# Side-chain swaps in a minibinder against a DUF7079 protein

The target was a DUF7079 domain-containing protein from Bacteroidota.

Target sequence: MSIIDDRLPIWVALSEFYLDTELQEQDYHFIYKQMKDSGKSIKELKEIDKYEVFPALQSNLNSVIGEWAGFDEQWLEKVCTDNYRKRKNPIFRLVVSIRNKQYYWMRREHWKVIESMFLEGSPVDQS

Starting binder sequence: SEEVRRAFGLIWLQIKREAREAAGDNLPTHLIPGEGEELMNPKQKKLQKKLQILVILFNIWSFLQ

Computed backbone of the complex, before any changes:
Amino acid sequence: MSIIDDRLPIWVALSEFYLDTELQEQDYHFIYKQMKDSGKSIKELKEIDKYEVFPALQSNLNSVIGEWAGFDEQWLEKVCTDNYRKRKNPIFRLVVSIRNKQYYWMRREHWKVIESMFLEGSPVDQS
Amino acid sequence: SEEVRRAFGLIWLQIKREAREAAGDNLPTHLIPGEGEELMNPKQKKLQKKLQILVILFNIWSFLQ
Repeated sequence: MSIIDDRLPIWVALSEFYLDTELQEQDYHFIYKQMKDSGKSIKELKEIDKYEVFPALQSNLNSVIGEWAGFDEQWLEKVCTDNYRKRKNPIFRLVVSIRNKQYYWMRREHWKVIESMFLEGSPVDQS
Repeated sequence: SEEVRRAFGLIWLQIKREAREAAGDNLPTHLIPGEGEELMNPKQKKLQKKLQILVILFNIWSFLQ
């Protein structure tokens, strides 16, 4: 499985933070499950959000006619792959970091929910 | 200052709700951001400007903290 194939479920999960709708508990559970299944730390997931997803999708939150049901997966894969390829470029990182500081307030509550779910941990498998 | 951040969030949500009402039955379902922006009616365009102003105001407030 390519690195892109492994990353797409994370990009899809993170993309939910950028939908023009209020997320429900079942949406957060789906996102949390994808994050846990990835095996990545919350720190790494925040890096993926900031440098790979945020540059592609923040415009949706800045638009009054934003998508609310979901994003086209093939399109999402393409744009997040483009950002993934640029993610270590120092100029790209600087510009993105400045913009992320400007806009993070629009998704801060989503991250607070996810962070609390990570602190509570997963159910213990007793089977 | 957490109260001020929450207030910006509530204003943002109110702008989004008003824009949704202005769209009526013509809500976007394109699944690609940016499609359909040419079709914004005048009320949606006005609300778009309000959203841009809200972001500017948040950044000024945040800089002054």

All structures were computed, and every effect on binding was estimated from those models rather than measured.

## The helix flanks and connecting loop

The first design put isoleucine in place of Val55, in the binder's second helix, and was predicted to be neutral. Valine had rested against the target's Tyr103, and the longer isoleucine also reached Asn62 and Met106. Elsewhere, binder Arg20 lost its hydrogen bond to the backbone of target Asp20. Wider contact brought no net advantage, and the starting sequence remained the baseline.

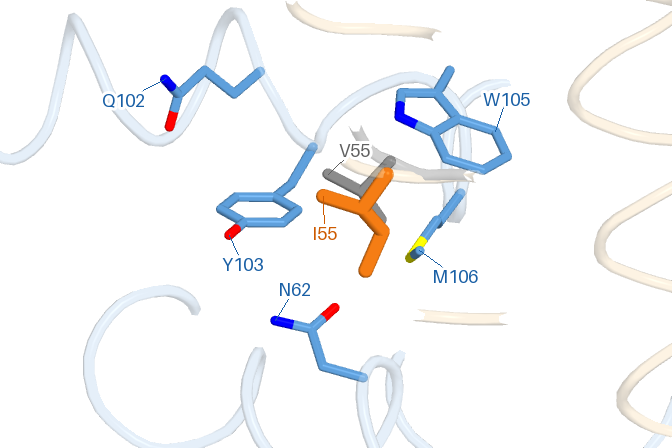
Isoleucine (orange) in place of Val55 (gray), with target residues in blue, including Asn62, Tyr103 and Met106. Each close-up shows one of several predicted models, with close polar atoms joined by dashes; a bond that most other predictions lack is treated as absent in the text.

Threonine in place of Ile15, in the first helix, scored about level with the baseline. Isoleucine had only grazed the target's Val64, and the smaller, more polar threonine found no lasting partner. Binder Thr29 gained a hydrogen bond to target Glu67, while binder Leu54 lost contact with target Trp105. The isoleucine apparently contributed little to the interface, and the swap was not kept.

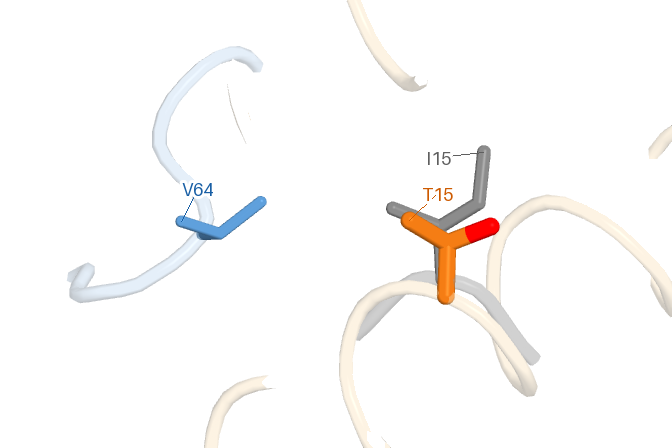
Threonine in place of Ile15, shown with the target's Val64.

With valine in place of Leu13, also in the first helix, predicted affinity was essentially unchanged. Leucine had brushed the target's Glu22, whereas valine made no consistent contact. Neither hydrocarbon side chain can pair with a carboxylate, which may be why shortening it mattered so little. The baseline kept leucine.

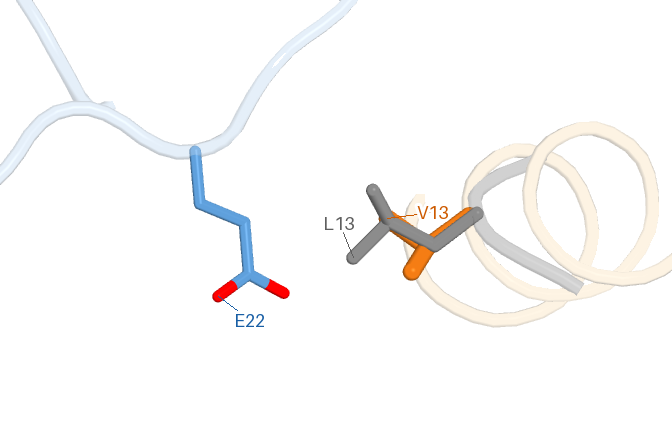
Valine in place of Leu13, shown with the target's Glu22.

Proline in place of Leu27, in the loop between the binder's helices, was predicted to be harmless. Its ring lay against the target's Trp68, which leucine had scarcely reached. Binder Pro28 also settled against Trp68, and binder Gln44 against target Ile65, but binder Trp12 lost its hydrogen bond to the backbone of target Leu61. These changes may have offset one another, and the swap was not carried forward.

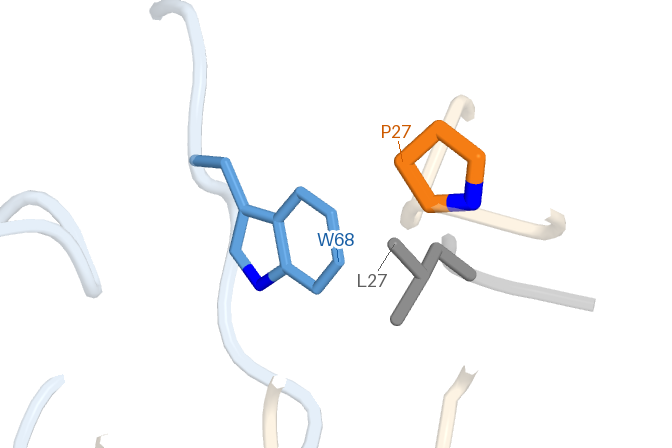
Proline in place of Leu27, shown with the target's Trp68.

Further along the loop, aspartate in place of Glu37 made no appreciable difference to predicted binding. Glutamate had leaned on the target's Ile65. Aspartate, with the same charge but one methylene fewer, only skimmed Ile65 and nearby Ser63. That packing therefore seemed dispensable, and the baseline stood.

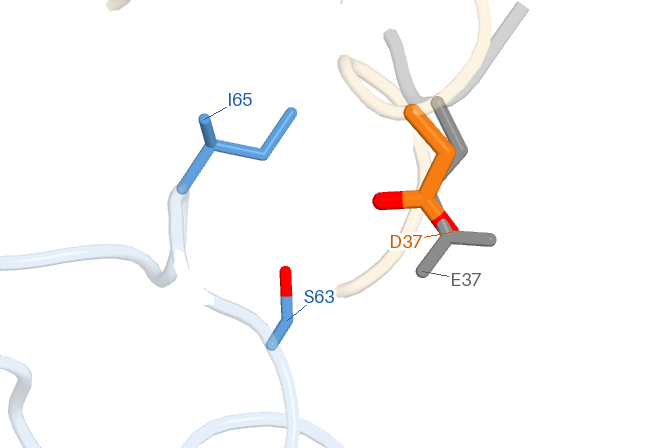
Aspartate in place of Glu37, shown with the target's Ser63 and Ile65.

## The helix faces toward the target

Tyrosine in place of Gly9, in the first helix, was predicted to improve binding. Glycine, lacking a side chain, had made only glancing contact with the target's Trp105. Tyrosine extended to Met106 and Glu109 on a target helix, and probably helped by covering surface that glycine left open. Although binder Arg20 lost its hydrogen bond to the backbone of target Asp20, this design became the baseline.

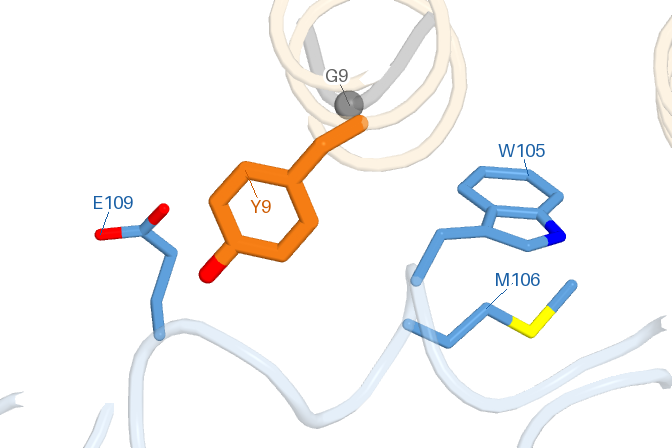
Tyrosine in place of Gly9, shown with the target's Trp105, Met106 and Glu109.

Methionine in place of Gln48, in the second helix, scored below the new baseline. Glutamine had lain against target Val64 and hydrogen-bonded to the backbone of Asn62 and Val64. Methionine touched Val64 and Ile65 but had no amide to make those bonds, and the binder shifted on the target.

In the shifted pose, binder Arg5 met target Trp105 and binder Arg6 met target Glu109. Binder Tyr9 exchanged its contact with Glu109 for a hydrogen bond to target His110, and binder Trp12 lost its packing against target Leu61 and Trp105. The glutamine's hydrogen bonds plausibly helped hold the whole binder in register, and Gln48 was retained.

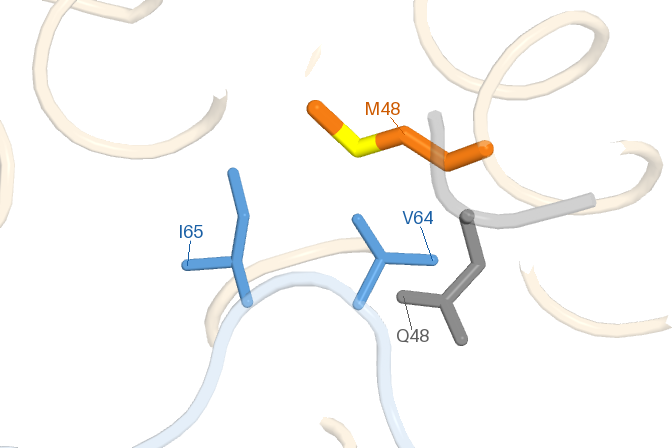
Methionine in place of Gln48, with the old binder laid onto the new pose and the target's Val64 and Ile65 drawn.

Predicted affinity was higher with arginine in place of Leu13 in the first helix. Where leucine had hardly met the target's Glu22, arginine lay along it and formed a salt bridge. Binder Arg20 also gained a salt bridge to target Asp20 and a hydrogen bond to its backbone. Set beside the neutral valine swap, this suggested that the position rewarded a long, positively charged side chain. Arg13 joined Tyr9 in the baseline.

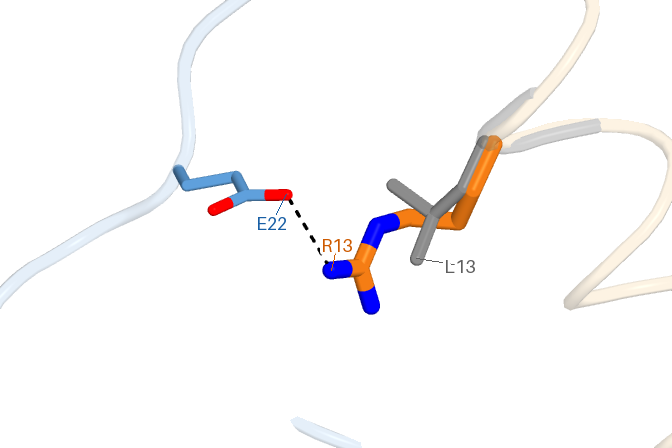
Arginine in place of Leu13, shown with the target's Glu22.

## The loop and second helix

Serine in place of Thr29, in the loop, was predicted to be neutral. Both residues made only marginal contact with the target's Glu67. Nearby, binder Leu31 gained contact with target Gly66 while losing Gly70, Phe71 and a backbone hydrogen bond to Asp72, and binder Met40 reached target Val64. The loop seemed able to rearrange at little cost, and threonine stayed.

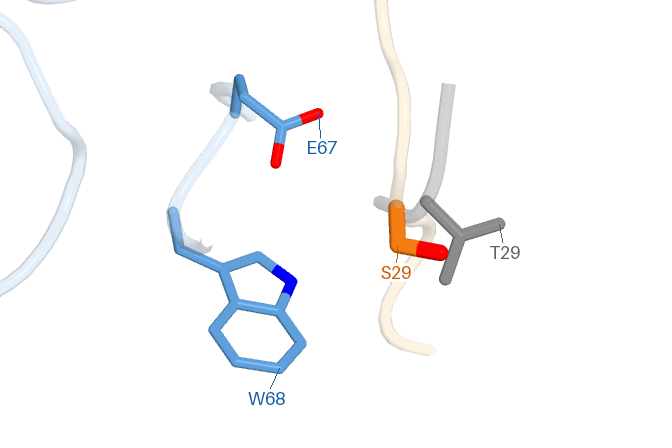
Serine in place of Thr29, shown with the target's Glu67 and Trp68.

Tryptophan in place of Gln44, in the second helix, was predicted to be strongly deleterious. Glutamine had sat just within reach of the target's Val64 and Ile65. With tryptophan, the binder could not be placed reliably, so no new contacts could be read. The bulky indole may have lacked room beside this target loop, although no dependable structure showed a clash. The swap was discarded.

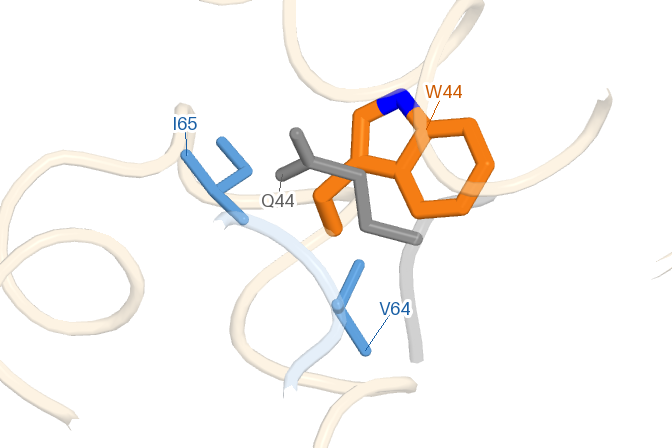
Tryptophan in place of Gln44, shown with the target's Val64 and Ile65.

In the same helix, methionine in place of Val55 lowered predicted affinity. It kept valine's contact with target Tyr103 and added Asn62 and Met106. Binder Leu51 gained contact with target Ser63, while binder Arg13 lost its packing against target Glu22. Isoleucine had reached the same partners without penalty on an earlier baseline, so the local contacts did not explain the decline. One possibility is that the site preferred a compact, branched side chain to a flexible one. Valine remained.

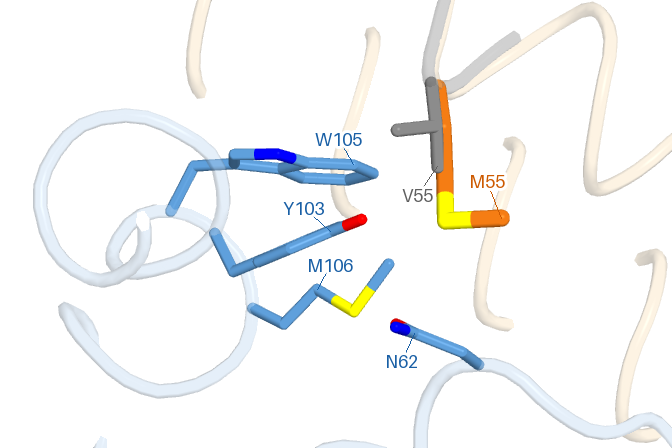
Methionine in place of Val55, shown with the target's Asn62, Tyr103, Trp105 and Met106.

## Charged and aromatic surfaces

Glutamine in place of Arg5, early in the first helix, scored on a par with the baseline. Arginine had lain against the target's Arg108, bringing like charges together, whereas glutamine formed a hydrogen bond to it. Exchanging the apparent repulsion for an uncharged polar contact was evidently not enough to matter, and the baseline was unchanged.

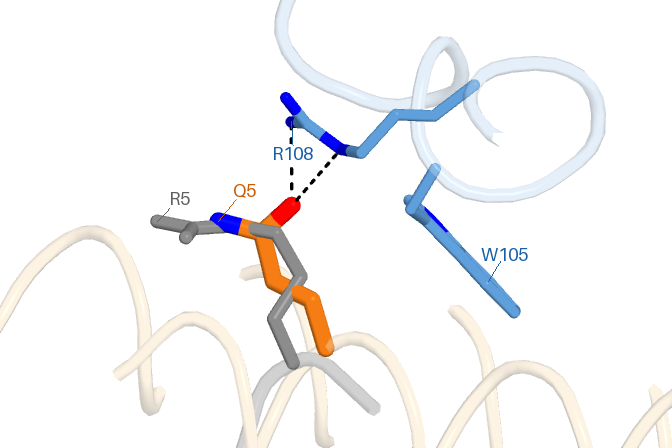
Glutamine in place of Arg5, shown with the target's Trp105 and Arg108.

Aspartate in place of Thr29, in the loop, was predicted to neither help nor harm. Like threonine, it stayed at the fringe of target Glu67, perhaps too loosely engaged for the added negative charge to count. As with serine, binder Met40 gained contact with target Val64, and binder Leu31 lost its contacts with target Gly70 and Phe71 and its backbone bond to Asp72. The swap was not adopted.

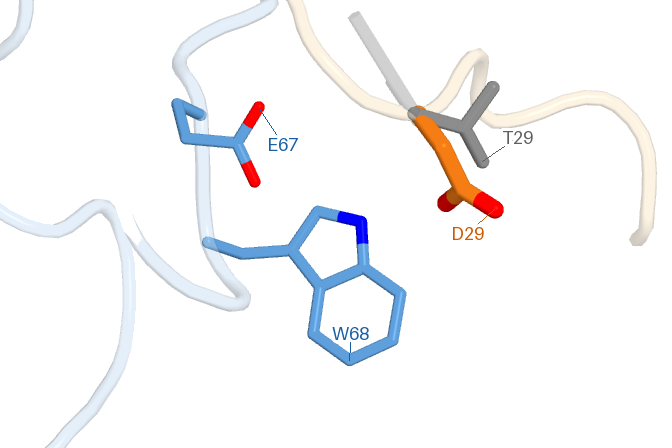
Aspartate in place of Thr29, shown with the target's Glu67 and Trp68.

Lysine in place of Arg13, in the first helix, left predicted affinity about the same. It preserved the salt bridge to target Glu22 without arginine's close packing, and binder Leu31 lost touch with target Gly70. Across leucine, valine, arginine and lysine, positive charge best accounted for the ranking at this position. Arginine stayed in the baseline.

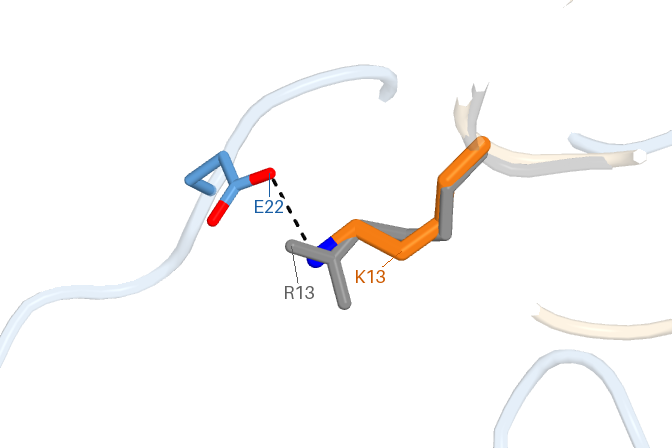
Lysine in place of Arg13, shown with the target's Glu22.

Later in that helix, phenylalanine in place of Arg20 was predicted to be harmless. Arginine had formed a salt bridge with target Asp20, hydrogen-bonded to its backbone and rested against Trp68. Phenylalanine retained only the Trp68 contact. Either aromatic packing compensated or the polar bonds had been worth little, and the design could not separate these readings. The baseline kept Arg20.

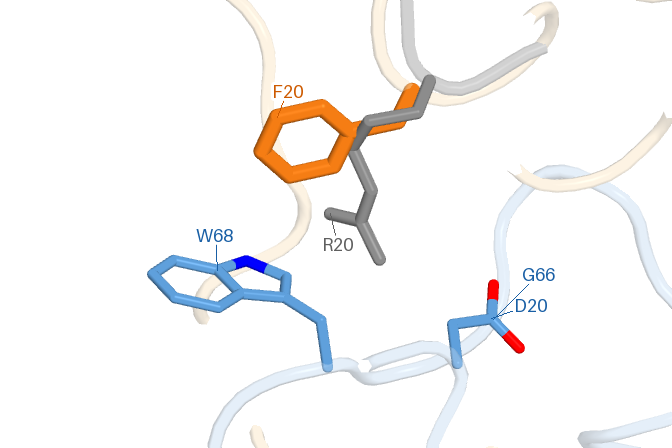
Phenylalanine in place of Arg20, shown with the target's Asp20, Gly66 and Trp68.

A design with threonine in place of Trp12, in the middle of the first helix, scored close to the baseline. Tryptophan had nestled among the target's Leu61, Trp105 and Met106 and hydrogen-bonded to the Leu61 backbone. Threonine touched only Trp105.

Meanwhile, binder Arg13 left target Glu22 for a salt bridge with Asp20 and contact with Thr21. Binder Thr29 gained a hydrogen bond to target Glu67, and binder Lys16 lost its bond to the backbone of target Asn60. These rearrangements did not clearly explain why so large a side chain could be spared. Tryptophan was retained.

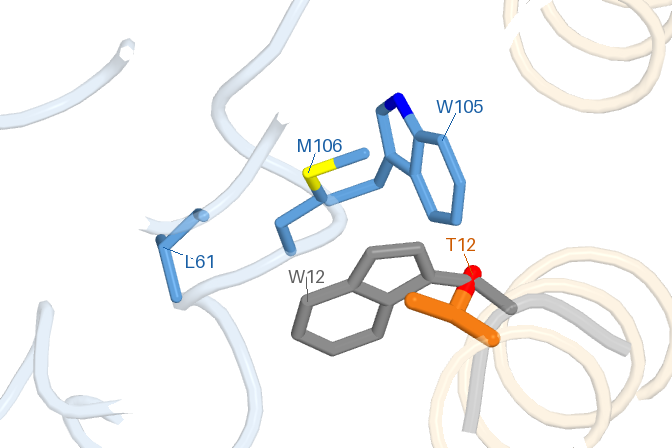
Threonine in place of Trp12, shown with the target's Leu61, Trp105 and Met106.

Glutamate in place of Phe58, in the second helix, was predicted to be neutral. Both side chains lay against the target's Trp105, and glutamate also accepted a hydrogen bond from it, which may have made up for the missing ring. In the loop, binder Met40 gained target Val64, while binder Leu31 again lost target Gly70, Phe71 and the backbone bond to Asp72. Phenylalanine stayed.

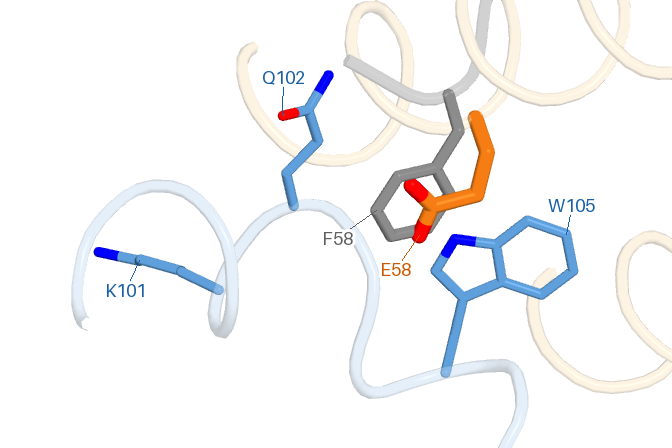
Glutamate in place of Phe58, shown with the target's Lys101, Gln102 and Trp105.

Glutamate in place of Arg5, in the first helix, was predicted to be beneficial. Where arginine had faced target Arg108 with a like charge, glutamate formed a salt bridge and fitted against both Arg108 and Trp105. Binder Tyr9 lost its packing against target Glu109, as did binder Arg13 against target Glu22. Since the similarly sized glutamine had been neutral, the gain probably came from supplying the opposite charge. The swap was carried forward.

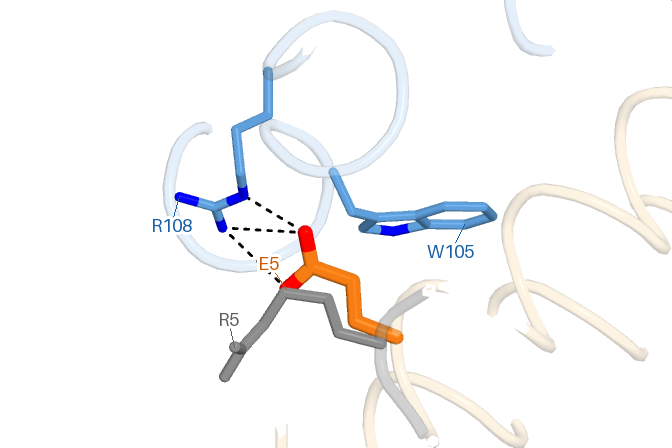
Glutamate in place of Arg5, shown with the target's Trp105 and Arg108.

## The whole interface

The best design of the series combined glutamate in place of Arg5, tyrosine in place of Gly9 and arginine in place of Leu13, all along the first helix. It scored far above the starting design, and its interface was predicted with confidence.

Final binder sequence: SEEVERAFYLIWRQIKREAREAAGDNLPTHLIPGEGEELMNPKQKKLQKKLQILVILFNIWSFLQ

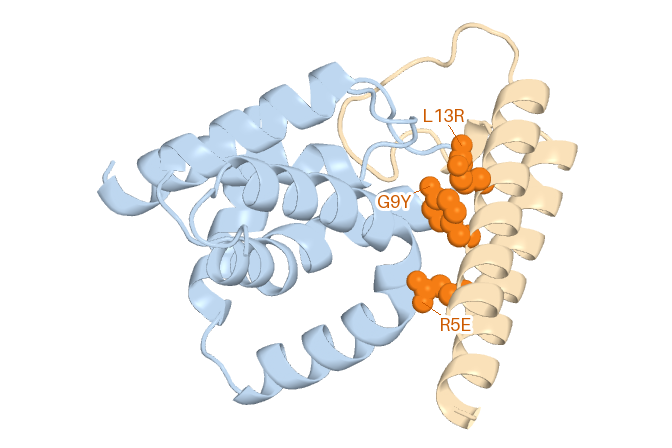
The whole final complex, with the target in pale blue, the binder in pale orange and the side chains that differ from the start as orange spheres.

The predictions favored a first helix with charges complementary to the target: glutamate at position 5 for the target's Arg108, and arginine or lysine at 13 for its Glu22. They also preferred tyrosine to glycine at 9, although Tyr9 was not among the final model's steady contacts.

In that model, binder Lys16 paired with target Asp20 and bonded to the backbone of Asn60, Leu61 and Ser63, while binder residues 30 to 33 ran along the target's Glu67, Phe71, Asp72 and Trp75. These binder positions were never varied, so their preferences remained untested. Binder Phe8, Trp12, Leu54 and Phe58 surrounded target Trp105, yet positions 12 and 58 each tolerated a polar replacement, and the loop swaps at 27, 29 and 37 changed little.

In the second helix, the predictions favored glutamine at 48, with its amide bonded to the target backbone, and a compact hydrophobic residue such as valine or isoleucine at 55. They argued against methionine at either position and, most strongly, against the bulk of tryptophan at 44, beside the target's Val64 and Ile65.